The target is a bacterial MIP18 family-like domain-containing protein.

Target sequence: MTDTAAKGPERSGGPSPEEVRKALRQVRDPEINLNIIDLGLVYDIEVNEGNVDIKMTLTSPGCPAGPEILSEAEQVVRGLEGVKQVNIDLVWEPYWTPERIDPKIRAFMGF

Starting minibinder sequence: QSMADRFYANVMRLVREYGPNAPRKLLAFMFRVAAWKVRKQKAESDSPETRRTLRQLRRNLRRLRRALRRNGVGDRELLREIDETLRALN

Here is the predicted structure of the unmutated complex.
């Protein structure tokens, strides 16, 4: 018997984490030209009554596109129906490595 | 098929499909990922298999360098990325 920790989300509480993740596919790292989901930059998405909390990183701490990526991620999620607040927590642990790249994208590269 | 052969084939697929308009930012990123893989394998193992794979990758990187120039894709910045990956193999 499997217990589902979260009931299927309804619009009264904002978008589902899955809907947030889908929207985040619109956000690209302009230096790499790949979206932040495929790059494995989004570590966690939590949604609580229209409050969206995202834990994510960048490919390096010195990424010059960092502010642009974070701003676009916030804008895209804020545009979803039912979103009240968006908080993006930029984290550096665990450090990102290419191992986090979507397996289909890595396979395309030969890795 | 080794990772060195898969990497070579996939870079060449992009070059053949797009010609001079090949996506240079993506190609540069692919070479950065290759350099990371080289460093990881060198740090994790000094086996004959690892050394063979890295020699094959070095050979394929040189082939890629020439192919990119022939196909009008090898601008100075992309060739520098390849050269940095080759340096990681040393």
């Amino acid at each position: 018997m499997t217990d589902t920790a979260a009931k299927g989300p309804e619009r009264s509480g904002g978008p589902s984490p899955e809907e947030v993740r889908k929207a985040l596919r619109q956000v690209r790292d302009p230096e790499i030209n790949l979206n932040i989901i495929d790059l494995g930059l989004v570590y966690d998405i939590e949604v609580n009554e229209g409050n969206v909390d995202i834990k994510m990183t960048l490919t390096s701490p010195g990424c010059p596109a960092g502010p642009e990526i974070l701003s676009e991620a916030e804008q895209v999620v804020r545009g979803l129906e039912g979103v009240k607040q968006v908080n993006i927590d930029l984290v550096w642990e665990p450090y990102w490595t290419p191992e986090r790249i979507d397996p289909k994208i890595r396979a395309f590269m030969g890795f | 098929q080794s990772m060195a052969d898969r990497f070579y084939a996939n870079v060449m697929r992009l070059v053949r499909e797009y010609g001079p308009n090949a996506p240079r930012k993506l190609l540069a990123f692919m070479f950065r990922v290759a350099a990371w893989k080289v460093r990881k394998q060198k740090a994790e193992s000094d086996s004959p298999e690892t050394r063979r794979t890295l020699r094959q990758l070095r050979r394929n990187l040189r082939r890629l360098r020439r192919a990119l120039r022939r196909n009008g894709v090898g601008d100075r910045e992309l060739l520098r990325e390849i050269d940095e990956t080759l340096r990681a193999l040393n």

Every structure and effect described here is predicted, and none rests on a binding measurement.

## Variant 1: M3H

The first substitution is M to H at position 3, in the binder's first helix, where methionine rests against target F111. The modelled interaction is much weaker than for the starting design, which serves as the reference until a variant improves on it. No reliable binding arrangement emerges, possibly because polar histidine is a poor substitute for a flexible, nonpolar chain beside an aromatic ring.

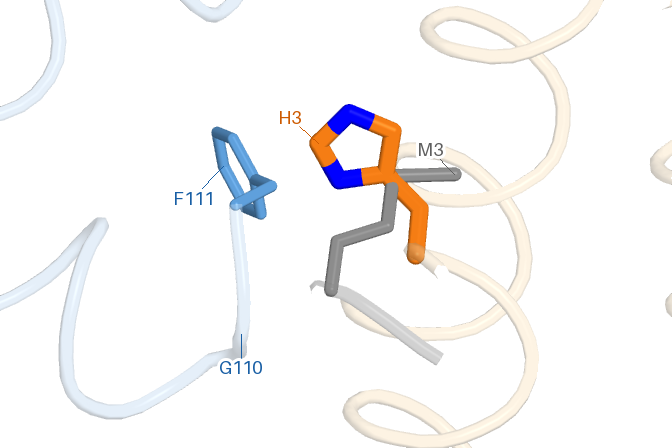
M3H near target G110 and F111, with the old side chain in gray, the new one in orange and target residues in blue. The close-ups each come from a single predicted structure, whose polar contacts are dashed; the discussion ignores those that don't recur across predictions.

## Variant 2: N10I

Binder N10, also in the first helix, touches target F108 and hydrogen bonds to its backbone. Changing N to I at position 10 weakens the modelled interaction sharply. The binder cannot be placed with confidence. Isoleucine cannot form the hydrogen bond, and its branched shape may crowd the target.

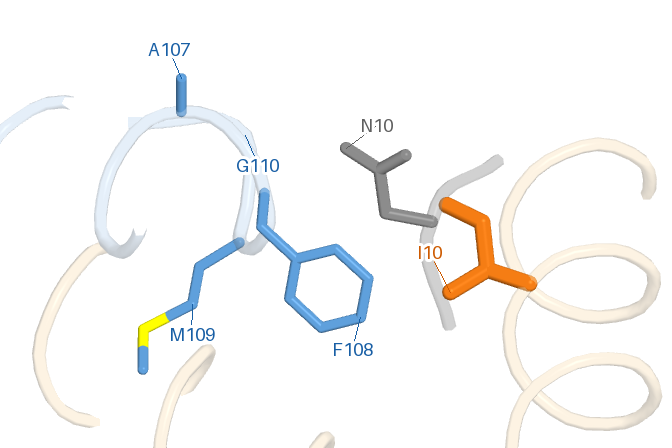
N10I overlaid on the reference pose, beside target A107, F108, M109 and G110.

## Variant 3: R6A

R to A at position 6 trims a binder side chain that lies against target G110 and hydrogen bonds to its backbone. The modelled interaction hardly changes, and the reference keeps arginine. Alanine only grazes G110, which suggests that the hydrogen bond contributes little.

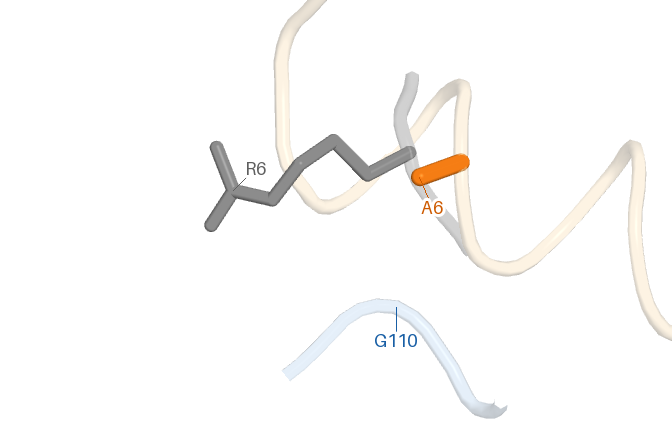
R6A beside target G110.

## Variant 4: N10V

N to V at position 10 replaces the binder's amide, which bonds to the backbone of target F108, with a short branched group. The result is a far weaker modelled interaction, with no dependable pose. Like isoleucine, valine branches right next to the backbone, a shape that may suit neither the helix nor a close approach to the target.

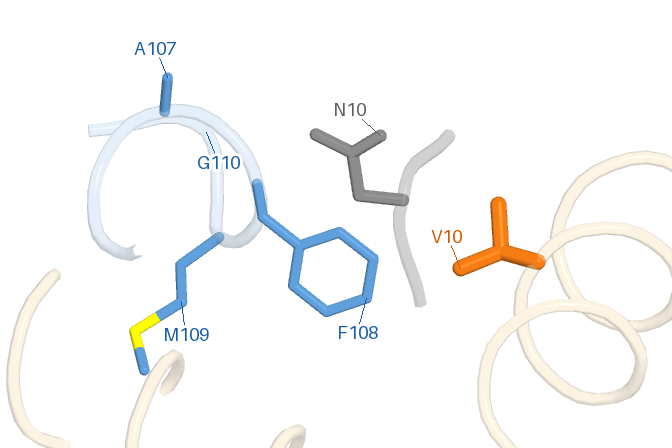
N10V superimposed on the reference pose, with target residues A107 through G110.

## Variant 5: F7W

Binder F7 sets its ring against target F111. With F to W at position 7, the modelled interaction gets much weaker. The complex is too uncertain to show new contacts, but tryptophan's double ring may not fit where a plain phenyl ring does.

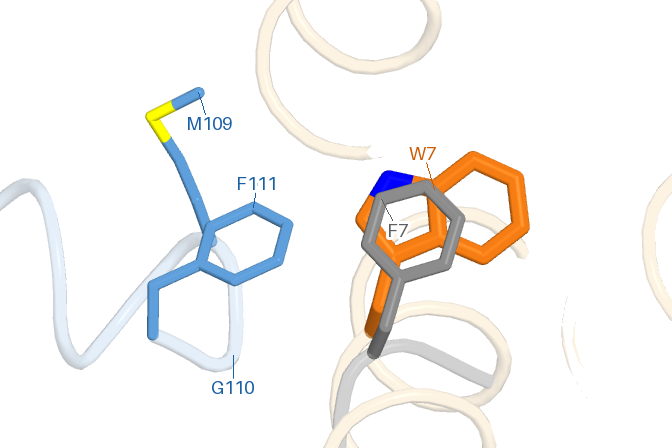
F7W with target M109, G110 and F111.

## Variant 6: R32F

In the binder's second helix, R to F at position 32 replaces a residue that just brushes target T59. The modelled interaction weakens greatly, leaving no trustworthy pose. So light an original contact does not explain a loss of this size.

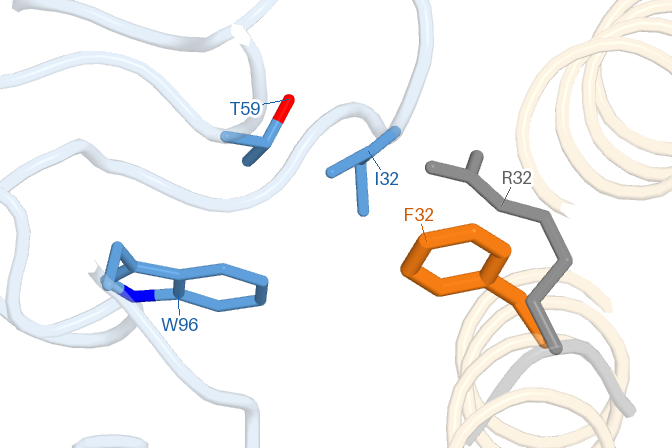
R32F among target I32, T59 and W96.

## Variant 7: K40R

K to R at position 40 keeps the positive charge of a binder residue that forms a salt bridge with target E99. Modelled strength stays about level, so lysine remains. Arginine makes the same bridge, which probably accounts for the tie, although binder R6 loses its packing against target G110.

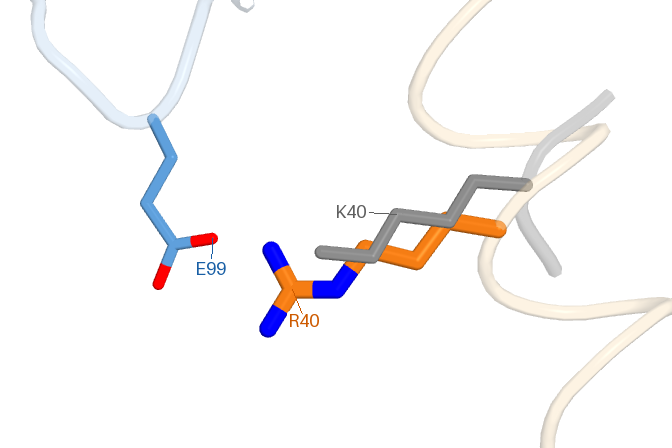
K40R opposite target E99.

## Variant 8: L26F

Binder L26, in the second helix, makes only glancing contact with target I32, L34, F108 and M109. L to F at position 26 gives a much weaker modelled interaction. No convincing arrangement is found, perhaps because the space among these nonpolar residues cannot take a larger, rigid ring.

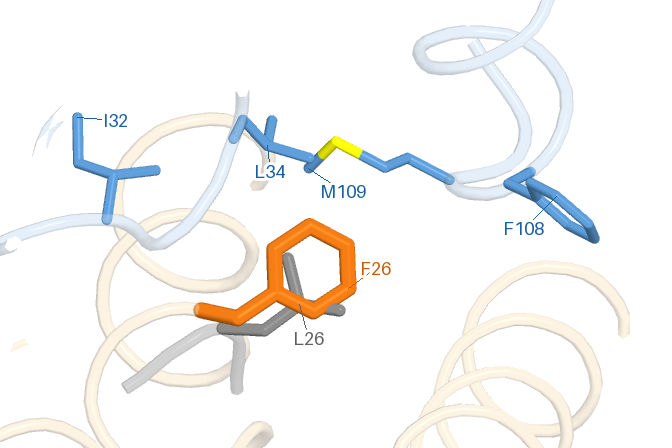
L26F with target I32, L34, F108 and M109.

## Variant 9: K37E

K to E at position 37 reverses a charge in the binder's second helix, where lysine leans on target F111. The modelled interaction becomes much stronger, and this variant is the new reference. Glutamate keeps the F111 contact and adds a salt bridge to target R106, while binder N10 stops packing against target F108. The gain likely comes from offering R106 an opposite charge in place of a like one.

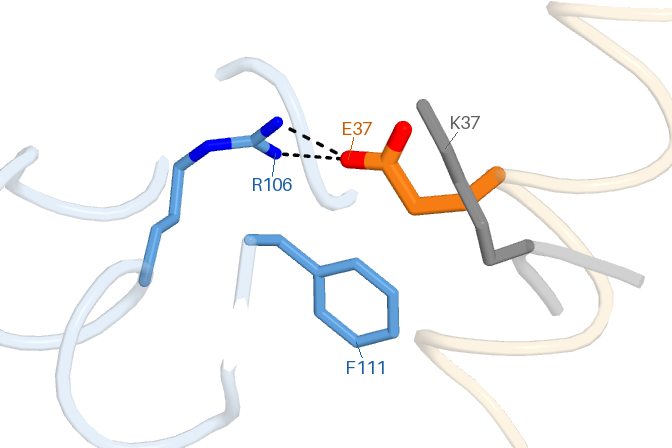
K37E next to target R106 and F111.

## Variant 10: V33I

Binder V33 sits against target P98, M109 and F111. Enlarging it, with V to I at position 33, leaves the modelled interaction essentially unchanged, and valine is retained. Isoleucine keeps those contacts and reaches target I101, while binder N10 now touches target M109. Valine seems to cover this nonpolar patch well enough already.

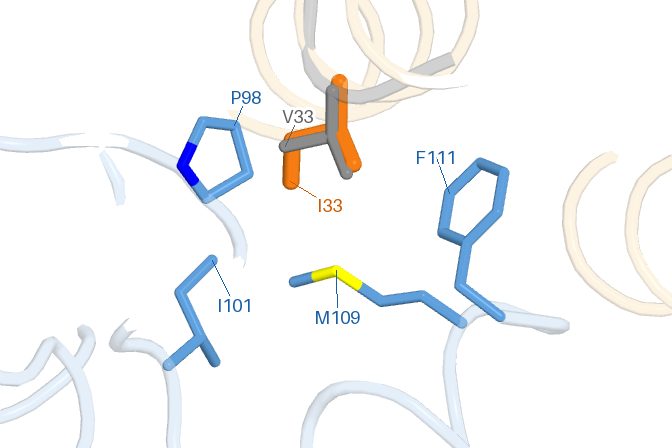
V33I with target P98, I101, M109 and F111.

## Variant 11: E37Q

E to Q at position 37 neutralizes the binder residue that pairs with target R106 and touches target F111. The modelled interaction gets weaker. Glutamine still meets F111 but makes no salt bridge. Because the two side chains are similar in size, the comparison points to a role for the charge itself.

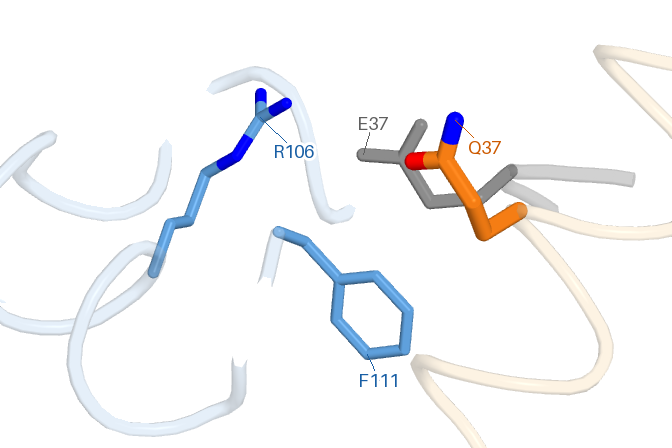
E37Q beside target R106 and F111.

## Variant 12: F7H

F to H at position 7 puts a smaller, polar ring where the binder's phenylalanine contacts target F111. A large drop in modelled strength follows, and the binder's placement becomes uncertain. Together with the tryptophan result, this suggests that both the size and the nonpolar character of phenylalanine matter.

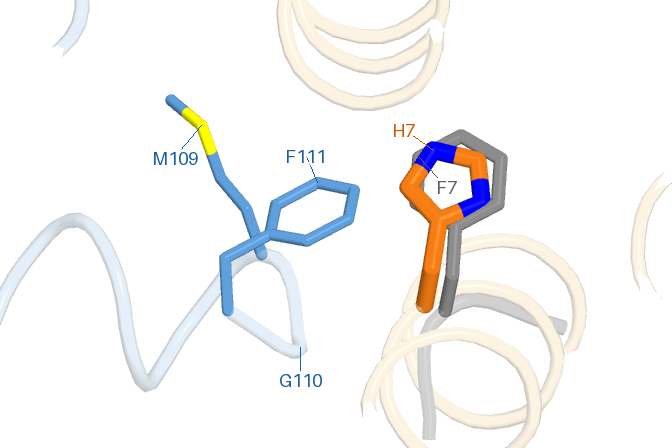
F7H laid over the reference pose, near target M109, G110 and F111.

## Variant 13: E37D

Binder E37 reaches both R106 and F111 on the target, and E to D at position 37 shortens it by one carbon. This weakens the modelled interaction, so glutamate stays. Aspartate holds the R106 salt bridge but loses F111, and a bridge gained between binder K40 and target E99 does not compensate. The position appears to need length as well as charge.

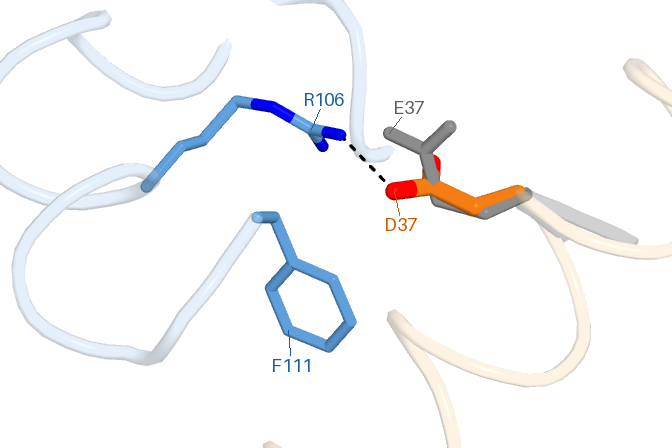
E37D with target R106 and F111.

## Variant 14: N10A

N to A at position 10 removes the binder amide that hydrogen bonds to the backbone of target F108. The modelled interaction gets stronger, and the reference now carries A10 along with E37. Alanine nestles against target M109, while binder R32 loses a hydrogen bond to the backbone of target T59. A small, helix-favoring residue probably fits best here, implying that isoleucine and valine suffer from their shape more than from the missing bond.

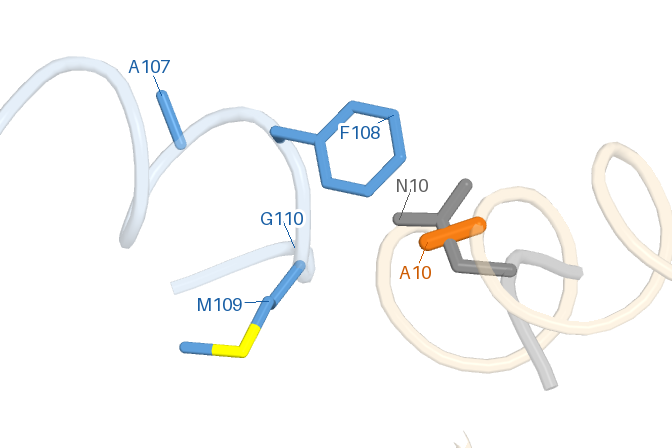
N10A alongside target A107, F108, M109 and G110.

## Variant 15: G74A

G to A at position 74 adds a methyl group in a binder loop that has no consistent contact with the target. The modelled interaction holds steady, and the substitution is not carried forward. Alanine makes no lasting contact either, as expected for a site away from the interface.

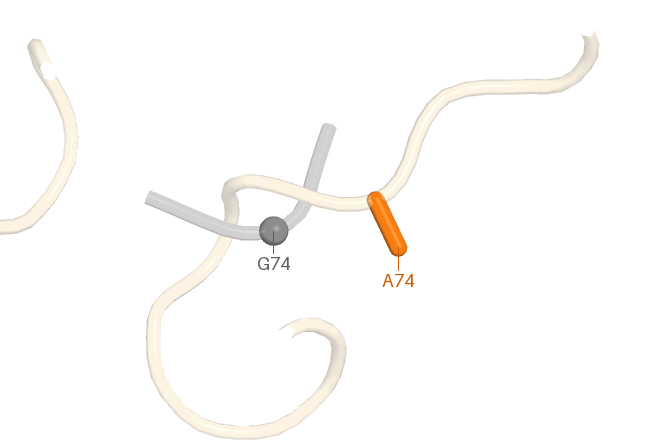
G74A, with no target residue close enough to draw.

## Variant 16: L79D

L79, in the binder's fourth helix, has no stable partner on the target. L to D at position 79 makes no appreciable difference to the modelled interaction, so leucine stays. Aspartate also lies clear of the target, which likely explains why such a drastic chemical change goes unfelt.

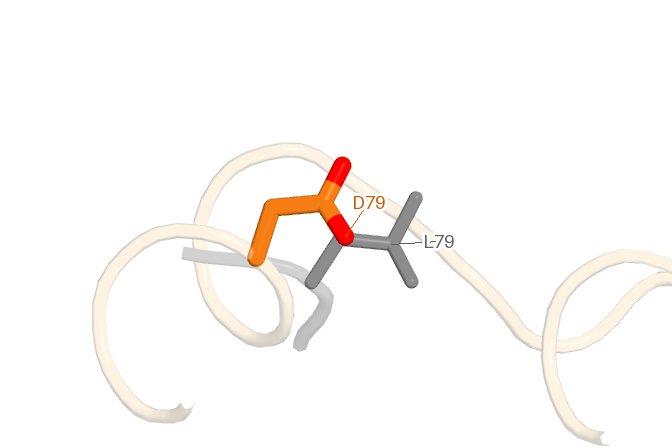
L79D, with no target residue within drawing range.

## Variant 17: A10M

A to M at position 10 lengthens the binder side chain that touches target M109. The modelled interaction is far weaker, and no reliable pose remains. Methionine is unbranched and generally comfortable in helices, so its bulk is the likely problem, consistent with a tight space.

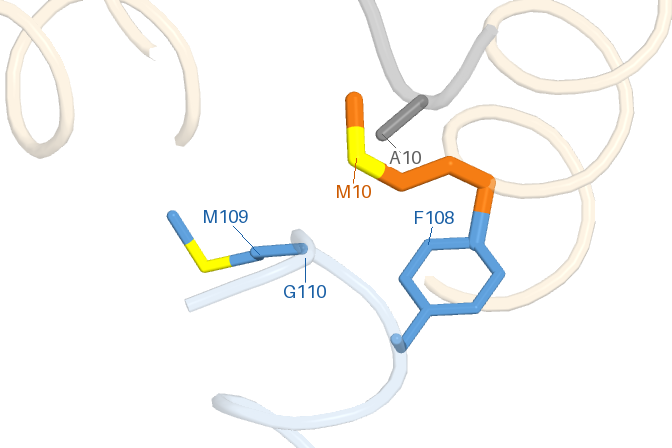
A10M near target F108, M109 and G110.

## Variant 18: W36Y

Binder W36, in the second helix, lies across target T97, P98 and E99. After W to Y at position 36, the modelled interaction is about as strong as before, and the reference keeps tryptophan. Tyrosine covers the same residues and adds a hydrogen bond to E99, so the shared aromatic face is probably what counts.

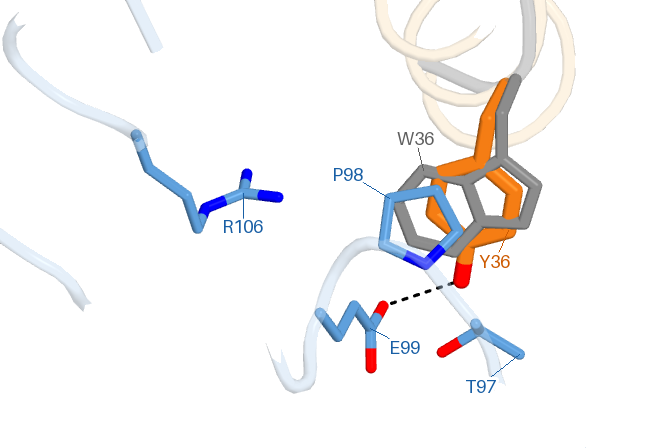
W36Y with target T97, P98, E99 and R106.

## Variant 19: R6G

R to G at position 6 strips away the binder side chain that touches target G110 and bonds to its backbone. Modelled strength falls steeply, and the complex cannot be predicted with confidence. Since alanine is tolerated here in the starting design, glycine's tendency to loosen a helix is a likelier cause than the lost hydrogen bond.

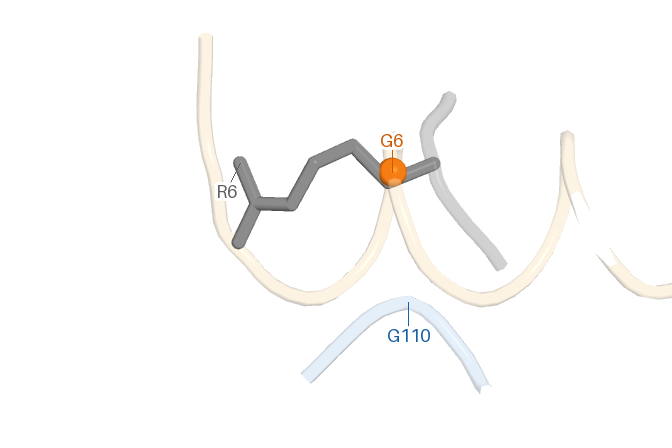
R6G placed on the reference pose, beside target G110.

## What the predictions favor

The best design overall is variant 14, which combines K to E at position 37 with N to A at position 10. Its modelled interaction is much stronger than that of the starting design, and its interface is predicted with confidence.

Final sequence: QSMADRFYAAVMRLVREYGPNAPRKLLAFMFRVAAWEVRKQKAESDSPETRRTLRQLRRNLRRLRRALRRNGVGDRELLREIDETLRALN

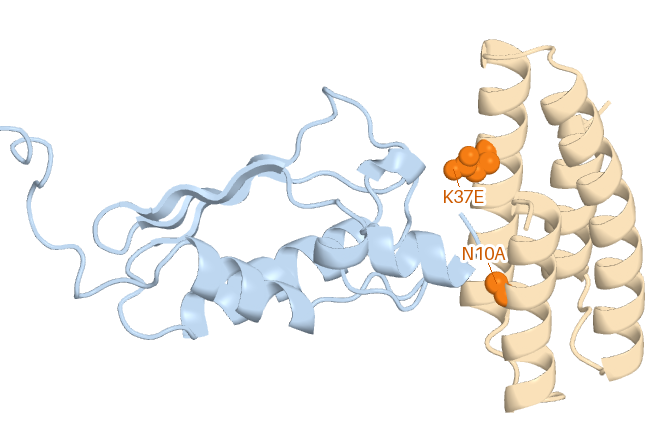
The whole final complex, with the target in pale blue, the binder in pale orange and the side chains that differ from the start as orange spheres.

The predictions favor a largely nonpolar face built from the binder's first two helices. In the first, M3 and F7 meet target F111, and L14 meets target F108. In the second, F29 spans target I32, L34, L39, W96, I101 and M109, while L26 touches target L34, and M30 and V33 touch target M109. Binder K25 adds a salt bridge to target E31. Positions 14, 25, 29 and 30 are not varied, so their roles are inferred from contacts alone.

The clearest predicted preferences on the binder are for glutamate at 37, acidic and long enough to reach both R106 and F111 on the target, and for a small alanine at 10, against target M109. There is latitude for valine or isoleucine at 33, tryptophan or tyrosine at 36, lysine or arginine at 40, and arginine or alanine at 6. The predictions disfavor branched or long side chains at 10, histidine at 3 or 7, tryptophan at 7, phenylalanine at 26 or 32, glycine at 6, and a positively charged lysine at 37.